# Substitutions in a nanobody against a Segetibacter lipocalin-like protein

The target is a lipocalin-like domain-containing protein from Segetibacter.

Target sequence: MKKSFFCLLLITLVSGSIKAQLANSKWKGVLELGSPVNVSFEFGKDTLAVMNLDQSSVLETMIYKVTNSTFTLVKVSGQSDCETSTIGKYKYEIKENTLILTTIEDVCEDRGPVLNNLKLVKNT

Starting nanobody, numbered sequentially along the chain: DVQLQESGGGLVQAGGSLRLSCAASGSTSGIYIVGWWRQAPGKEREFVARIIKNLGTQLADSVKGRFTISIDSAENTLALQMNRLKPEDTAVYYCFAIGDEQYWGQGTQVTVSS

Predicted starting complex, target first:
Amino acid sequence: MKKSFFCLLLITLVSGSIKAQLANSKWKGVLELGSPVNVSFEFGKDTLAVMNLDQSSVLETMIYKVTNSTFTLVKVSGQSDCETSTIGKYKYEIKENTLILTTIEDVCEDRGPVLNNLKLVKNT
Amino acid sequence: DVQLQESGGGLVQAGGSLRLSCAASGSTSGIYIVGWWRQAPGKEREFVARIIKNLGTQLADSVKGRFTISIDSAENTLALQMNRLKPEDTAVYYCFAIGDEQYWGQGTQVTVSS
Repeated sequence: MKKSFFCLLLITLVSGSIKAQLANSKWKGVLELGSPVNVSFEFGKDTLAVMNLDQSSVLETMIYKVTNSTFTLVKVSGQSDCETSTIGKYKYEIKENTLILTTIEDVCEDRGPVLNNLKLVKNT
Repeated sequence: DVQLQESGGGLVQAGGSLRLSCAASGSTSGIYIVGWWRQAPGKEREFVARIIKNLGTQLADSVKGRFTISIDSAENTLALQMNRLKPEDTAVYYCFAIGDEQYWGQGTQVTVSS
């Protein structure tokens, strides 16, 4: 309580230490797409691009939005069969250099099961 | 909560034009995608056009060059200008938005006679 209250009162003095940890970051891992594919999850300000590192190509581009400790994904373009109206909802956890995704609700079979319990490692 | 209401549908001869409008009410500040889908009798709904905040516009291949999507800032409405209409464009057209949830209008009928 004392630290939490003190932080809320003095956060204006300690300039904006809490920022979105995903924006402008890159994370590497492996997706199971029938076979393992080396990928980079590249977060921009409002977009997530999933890069195929084995073929130097883009697998998927999505819009991401962050609310509390969850985020949502909506397809912009790419190779999945996801409808562009489908909202995928995920929990994310960042532990040092590891990003862990857990699917809350995503009816797209090309996305929901693929991203559930996915571990990614920060790339610079 | 967001409510969407379409207007501007009707009957038009092939080659003609129609302009659809969509008005939104409720808590619209969180909306970041707005657009149009359509559904012909006996078919699955299909994407027509959308505007994605900070990314721009996407149109289905079947309507590129004929349809234009825009936001009318004076009326605060979403518009779909449909030109060179074909019988294949006959459908119920739904206004669509994404924010914290998906939002759909009730639909407006567009009928293109040959």

All structures here are computer models, and every effect on binding is predicted from them rather than measured.

## Variant 1: Q102N

Q102N shortens an amide side chain in the nanobody's CDR3 and is predicted to be strongly deleterious. In the starting design, which serves as the parent sequence, Gln102 hydrogen-bonds to the backbone of target Ser85 and rests against Ser85 and Ile87. With Asn102 the nanobody cannot be placed reliably on the target, so there are no new contacts to explain the loss.

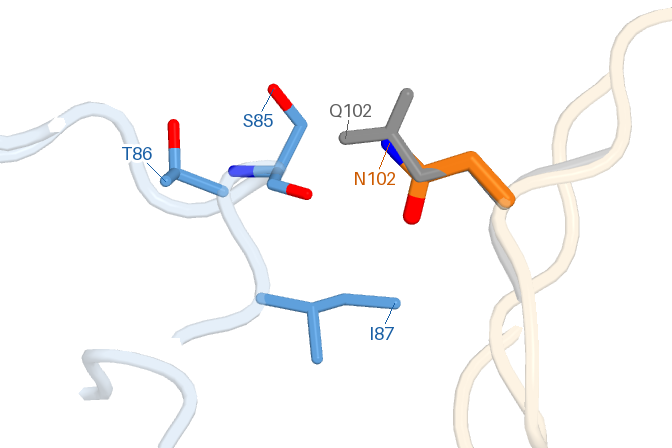
Q102N laid onto the parent's pose near target Ser85, Thr86 and Ile87, with the old side chain gray, the new one orange and target residues blue. Here and below, any dashes link polar atoms that lie close in one sampled model; only those that persist from model to model count as bonds in the text.

## Variant 2: Q102L

Placing leucine at the same position, Q102L, is also predicted to be strongly deleterious. Leucine's side chain cannot reproduce the hydrogen bond from Gln102 to target Ser85. That may contribute, although the model again finds no trustworthy binding arrangement.

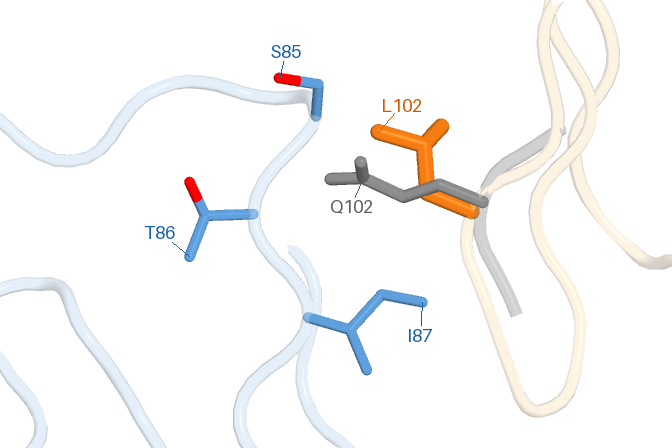
Q102L beside target Ser85, Thr86 and Ile87.

## Variant 3: N54Q

The CDR2 substitution N54Q is predicted to be deleterious. Asn54 hydrogen-bonds to Asp46 in a target loop, whereas Gln54 only grazes Lys45 and Asp46. A salt bridge from nanobody Arg45 to target Glu83 also disappears. Since the amide is retained, the extra methylene probably puts it out of position.

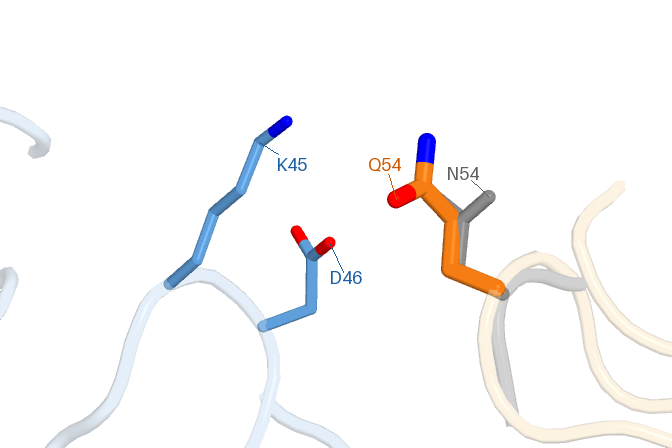
N54Q beside target Lys45 and Asp46.

## Variant 4: L55Y

L55Y, at the next CDR2 position, is predicted to be beneficial. Leu55 lies against Thr47 and Ile63 on the target's strands. Tyr55 keeps both contacts and also reaches Val76, suggesting that a broad aromatic ring covers this largely nonpolar surface more fully. This variant becomes the parent sequence.

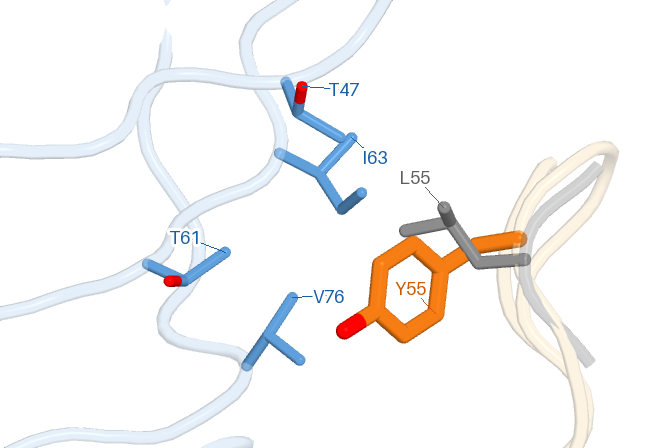
L55Y with target Thr47, Thr61, Ile63 and Val76.

## Variant 5: Q102L

Repeated in the presence of Tyr55, Q102L is predicted to be deleterious. The parent's Gln102 bonds to the backbone of target Ser85 and contacts Ile87, while Leu102 scarcely meets either. The nanobody appears to give up a hydrogen bond without gaining hydrophobic packing in return.

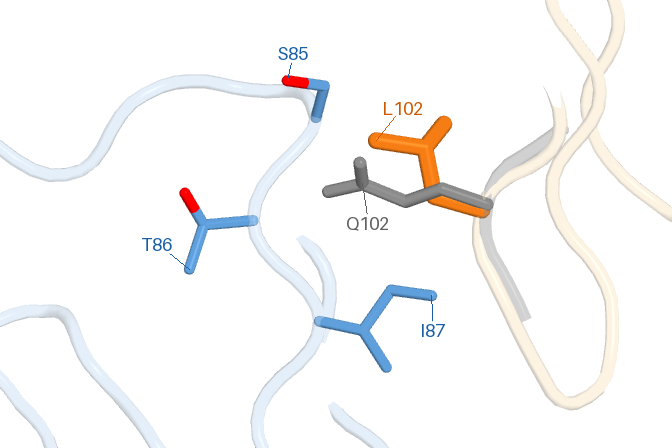
Q102L near target Ser85, Thr86 and Ile87.

## Variant 6: I33L and N54H

Together, I33L in CDR1 and N54H in CDR2 are predicted to be strongly deleterious. Leu33 loses most of the contact that Ile33 makes with target Val74. His54 settles against target Asp46, which Asn54 only brushes in this parent's model.

Elsewhere, nanobody Arg50 stops packing against target Thr84 and replaces nanobody Gln58 as a hydrogen-bond partner for the backbone of target Val76. Neither substitution can be blamed separately.

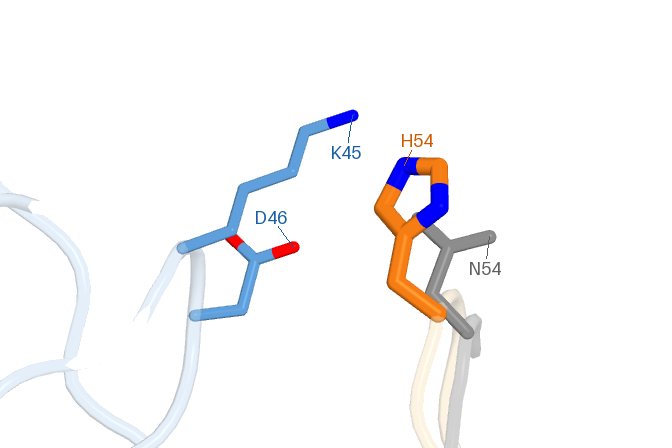
N54H beside target Lys45 and Asp46.

## Variant 7: K53E and F96H

Combining K53E in CDR2 with F96H in CDR3 is predicted to be beneficial. Position 53 makes no consistent target contact with either charge. Phe96 makes none either, but His96 sits against target Ser85.

A smaller, polar ring may suit that serine, while the charge reversal could act at a distance, and their contributions cannot be separated. Both substitutions join Tyr55 in the parent sequence.

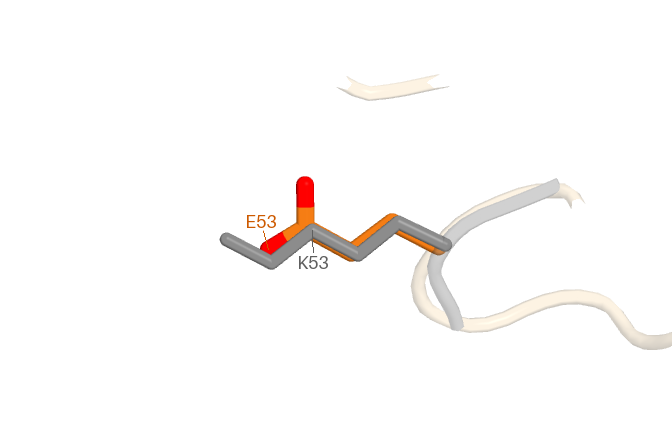
K53E, with no target residue near enough to be drawn.

## Variant 8: Q102N

On this updated parent sequence, Q102N is predicted to be beneficial, and it is carried forward. Asn102 keeps the hydrogen bond to the backbone of target Ser85, though it loses glutamine's packing against that residue. These contacts do not explain the gain.

The same substitution is strongly deleterious in the starting design's prediction. One possibility is that nanobody His96, now also beside Ser85, makes the shorter amide a better fit. A substitution's effect can reverse when the surrounding sequence changes.

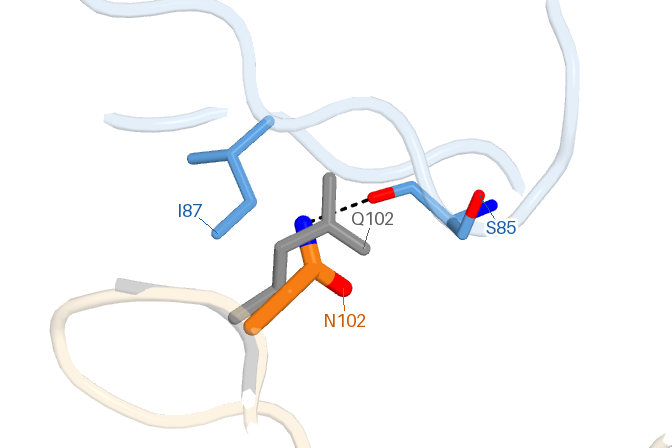
Q102N beside target Ser85 and Ile87.

## Variant 9: D100Y

D100Y in CDR3 is predicted to be neutral, so the parent sequence keeps Asp100. The aspartate only skims target Ile87 and Lys89, whereas Tyr100 leans on Thr72 and Lys89. The nanobody shifts, its Glu101 forming a salt bridge with target Lys89 and its Ile52 leaving target Val76. The gains and losses may roughly cancel.

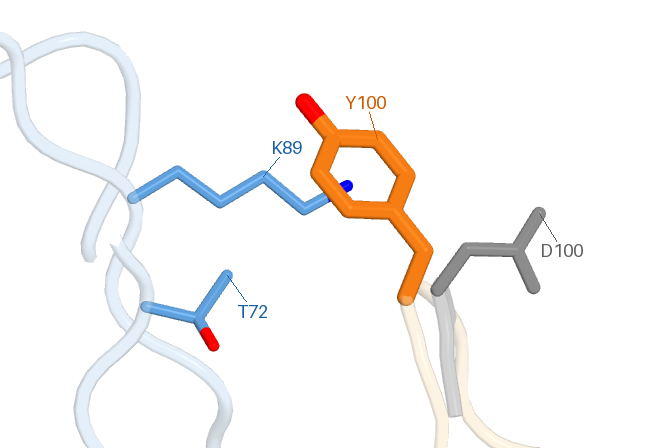
D100Y near target Thr72 and Lys89, with the parent laid onto the new pose.

## Variant 10: N54F

An aromatic replacement in CDR2, N54F, is predicted to be deleterious. Phe54 cannot supply asparagine's hydrogen bond to target Asp46 and hardly contacts it. The nanobody moves, bringing its Ala24 against target Phe5 and its Val34 and Ile71 against target Phe6. These contacts near the target's N-terminus apparently fail to compensate.

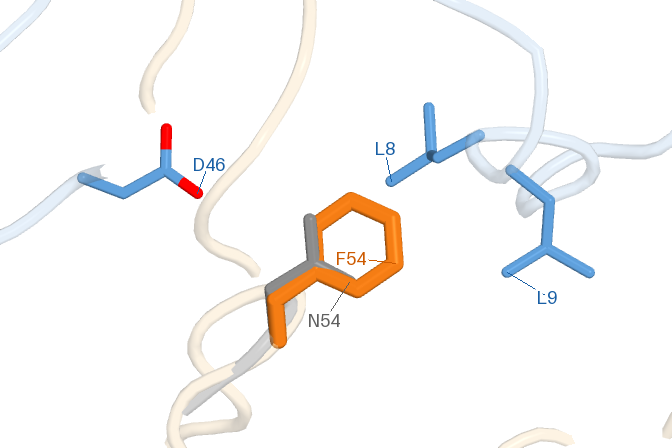
N54F with target Leu8, Leu9 and Asp46, the parent overlaid on the new pose.

## Variant 11: N54K and G99P

The pairing of N54K in CDR2 with G99P in CDR3 is predicted to be strongly deleterious. Despite its complementary charge, Lys54 makes only marginal contact with target Asp46, and the hydrogen bond is lost. Pro99 loses glycine's faint contact with target Ile87, and nanobody Ile52 separates from target Val76. Proline may also constrain the CDR3 backbone, but its share of the loss is unknown.

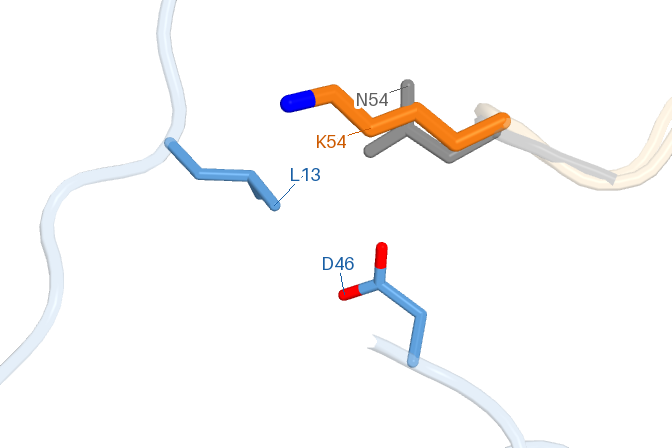
N54K with target Leu13 and Asp46, the parent overlaid on the new pose.

## Variant 12: Y32D and G99F

Y32D in CDR1 and G99F in CDR3 are jointly predicted to be strongly deleterious. Tyr32 lies against target Ile63 and Lys65, but in the variant's shifted pose Asp32 merely brushes target Phe6. Phe99 finds no lasting partner, whereas Gly99 lightly touches target Ile87. A new salt bridge from nanobody Glu101 to target Lys89 does not rescue the pair.

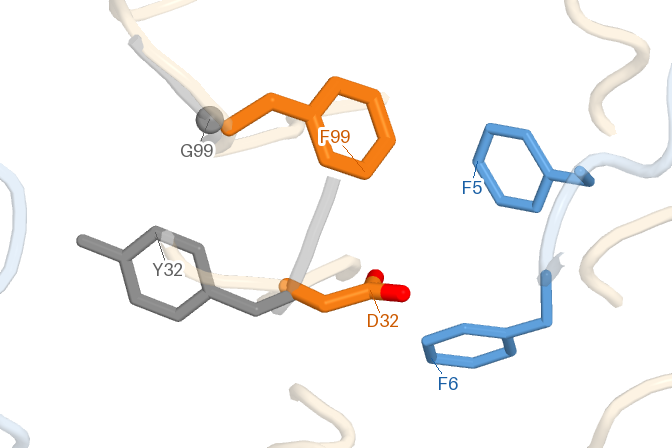
Y32D and G99F with target Phe5 and Phe6, the parent overlaid on the new pose.

## Variant 13: Y55L and H96F

Restoring two starting residues through Y55L and H96F is predicted to be strongly deleterious. Leu55 holds target Thr47 and Ile63 but no longer reaches Val76, and Phe96 loses histidine's contact with target Ser85. Meanwhile, nanobody Arg50 gains a hydrogen bond to the backbone of target Val76, and nanobody Glu101 pairs with target Lys89.

The result supports keeping Tyr55 and His96 together, although it does not isolate the value of His96.

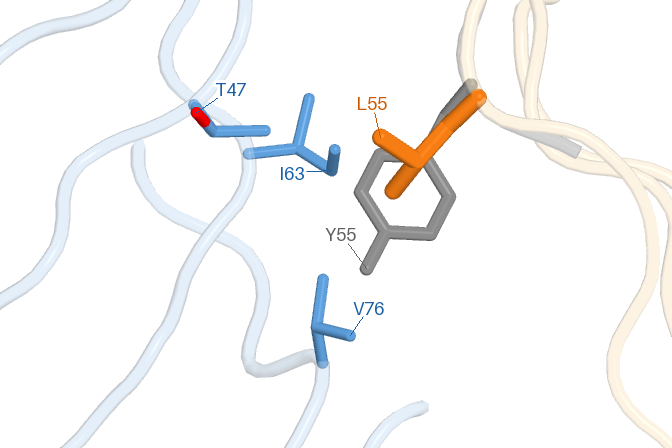
Y55L with target Thr47, Ile63 and Val76, the parent overlaid on the new pose.

## Variant 14: I33T

I33T makes a CDR1 side chain smaller and more polar, and is predicted to be deleterious. In this parent Ile33 only just reaches target Val74, and Thr33 has no persistent target contact. So small a change in contacts explains little. Isoleucine may also help hold the loop in shape.

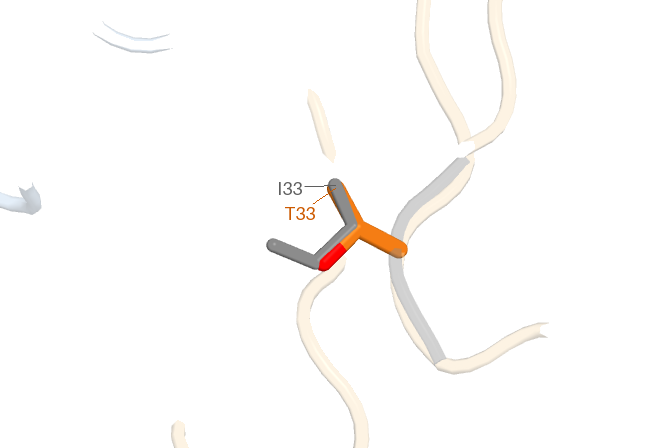
I33T with the parent overlaid on the new pose and no target residue near enough to be drawn.

## Variant 15: Q58N

Shortening a CDR2 amide with Q58N is predicted to be strongly deleterious. Gln58 hydrogen-bonds to the backbone of target Val76, which Asn58 barely reaches. Nanobody Arg50 picks up a bond to that backbone without making up the loss. A strand's backbone has little freedom to move toward its partner, so glutamine's length probably matters here.

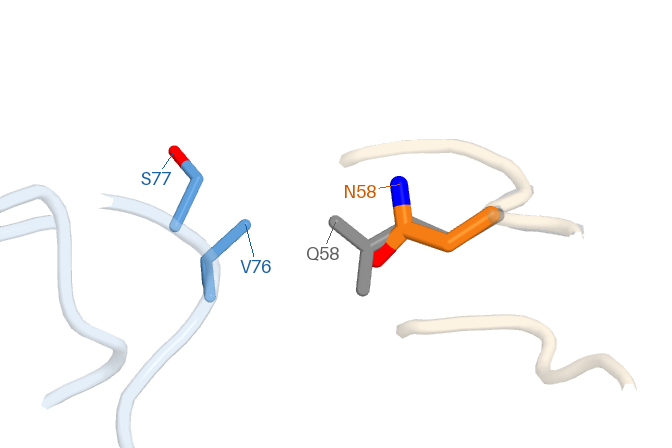
Q58N beside target Val76 and Ser77.

## Variant 16: Y32D

On its own, Y32D is predicted to be strongly deleterious. The tyrosine's packing against target Ile63 and Lys65 gives way to a glancing contact between Asp32 and Lys65. As the pose shifts, that lysine gains a hydrogen bond to the backbone of nanobody Gly30 and a salt bridge with nanobody Asp100.

Y32D is thus costly even without G99F. The site seems to prefer a ring against the isoleucine and the lysine's hydrocarbon stem to a small residue of complementary charge.

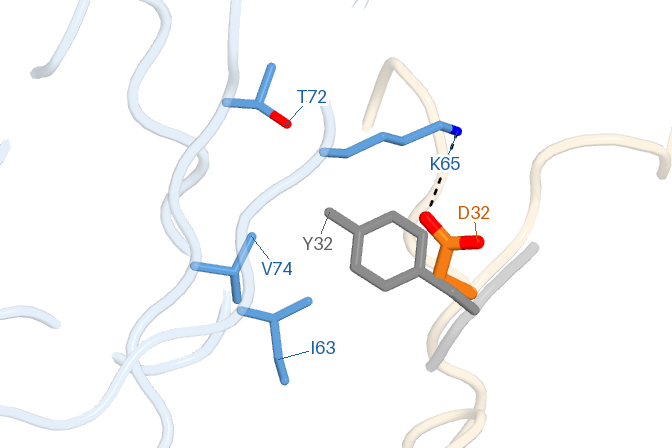
Y32D with target Ile63, Lys65, Thr72 and Val74.

## Variant 17: Y55P and N102Y

Y55P in CDR2 combined with N102Y in CDR3 is predicted to be strongly deleterious. The substitutions remove both the ring covering target Thr47, Ile63 and Val76 and the amide bonded to target Ser85. Either could matter, but the modelled complex is too uncertain to show what the new residues do.

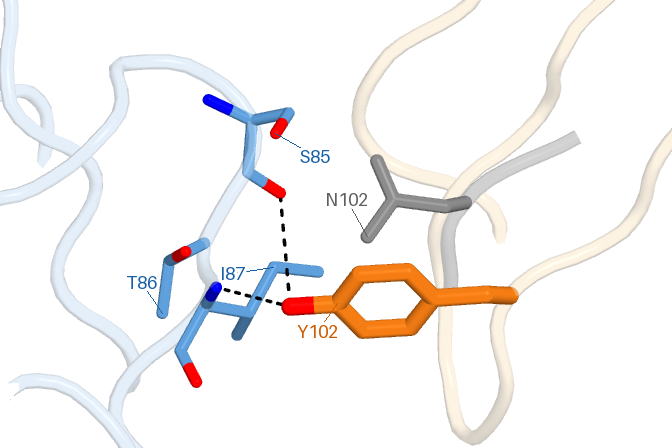
N102Y with target Ser85, Thr86 and Ile87.

## Variant 18: I52V and N54D

Two CDR2 substitutions, I52V and N54D, are together predicted to be strongly deleterious. The shorter Val52 keeps target Ile63 but loses Val76. Asp54 forms a salt bridge with target Lys45, yet puts a negative charge beside Asp46, asparagine's former hydrogen-bond partner.

Nanobody Glu53 gains a salt bridge with target Lys65, while nanobody Tyr55 lifts off target Thr47 and Ile63. Repulsion and lost packing plausibly outweigh the new ion pairs, though neither substitution is tested alone.

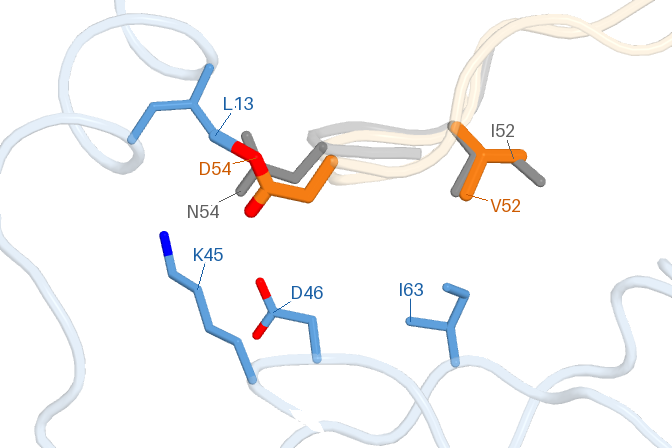
N54D and I52V with target Leu13, Lys45, Asp46 and Ile63, the parent overlaid on the new pose.

## Variant 19: I98V

Trimming a CDR3 side chain by one carbon, I98V, is predicted to be deleterious. Ile98 spans target Val74, Ser85 and Ile87, whereas Val98 retains only Ile87. Valine appears too short to fill the space between the target's strand and loop.

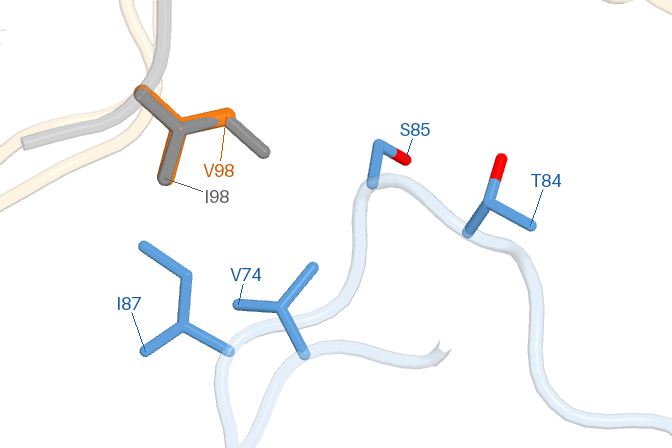
I98V with target Val74, Thr84, Ser85 and Ile87.

## The resulting design

The best design overall is variant 8, which carries K53E, L55Y, F96H and Q102N. Together these substitutions are predicted to be strongly beneficial relative to the start, and the interface is modelled with confidence.

Final sequence: DVQLQESGGGLVQAGGSLRLSCAASGSTSGIYIVGWWRQAPGKEREFVARIIENYGTQLADSVKGRFTISIDSAENTLALQMNRLKPEDTAVYYCHAIGDENYWGQGTQVTVSS

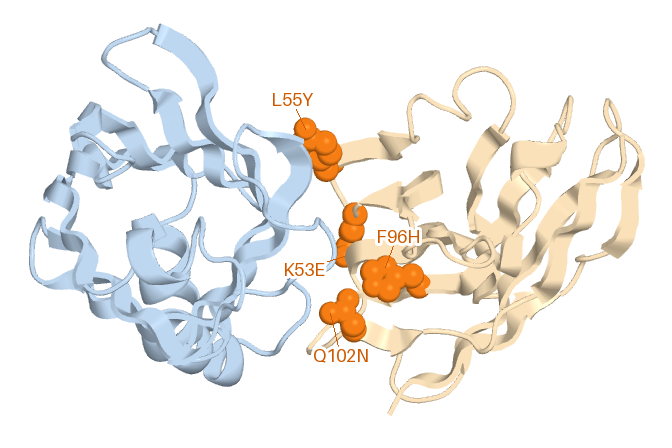
The whole final complex, with the target pale blue, the nanobody pale orange and the side chains that differ from the start as orange spheres.

## What this target wants from a binder

On the target's strands, the predictions favor large aromatic and aliphatic side chains. Nanobody Tyr32, Ile52 and Tyr55 gather around target Ile63 and extend to Thr47, Lys65 and Val76. Nanobody Ile98 links target Val74 to the loop holding Ser85 and Ile87, and isoleucine is also preferred to threonine at nanobody position 33.

For hydrogen bonds, the predictions favor amides of a particular length: Asn54 for target Asp46, Gln58 for the backbone of target Val76, and Asn102 for the backbone of target Ser85. Asn102 is favored with Glu53, Tyr55 and His96 present, while glutamine does better in the starting sequence. Nanobody Trp37 and His96 also rest against target Ser85, and nanobody Arg50 bonds to the backbone of target Lys75 and Thr84, although their individual contributions are untested.

The predictions disfavor shrinking the packing residues, replacing Tyr32 with aspartate, or exchanging the amides at positions 54 and 102 for hydrophobic groups. Variants that gain salt bridges while losing established packing are predicted to be neutral at best.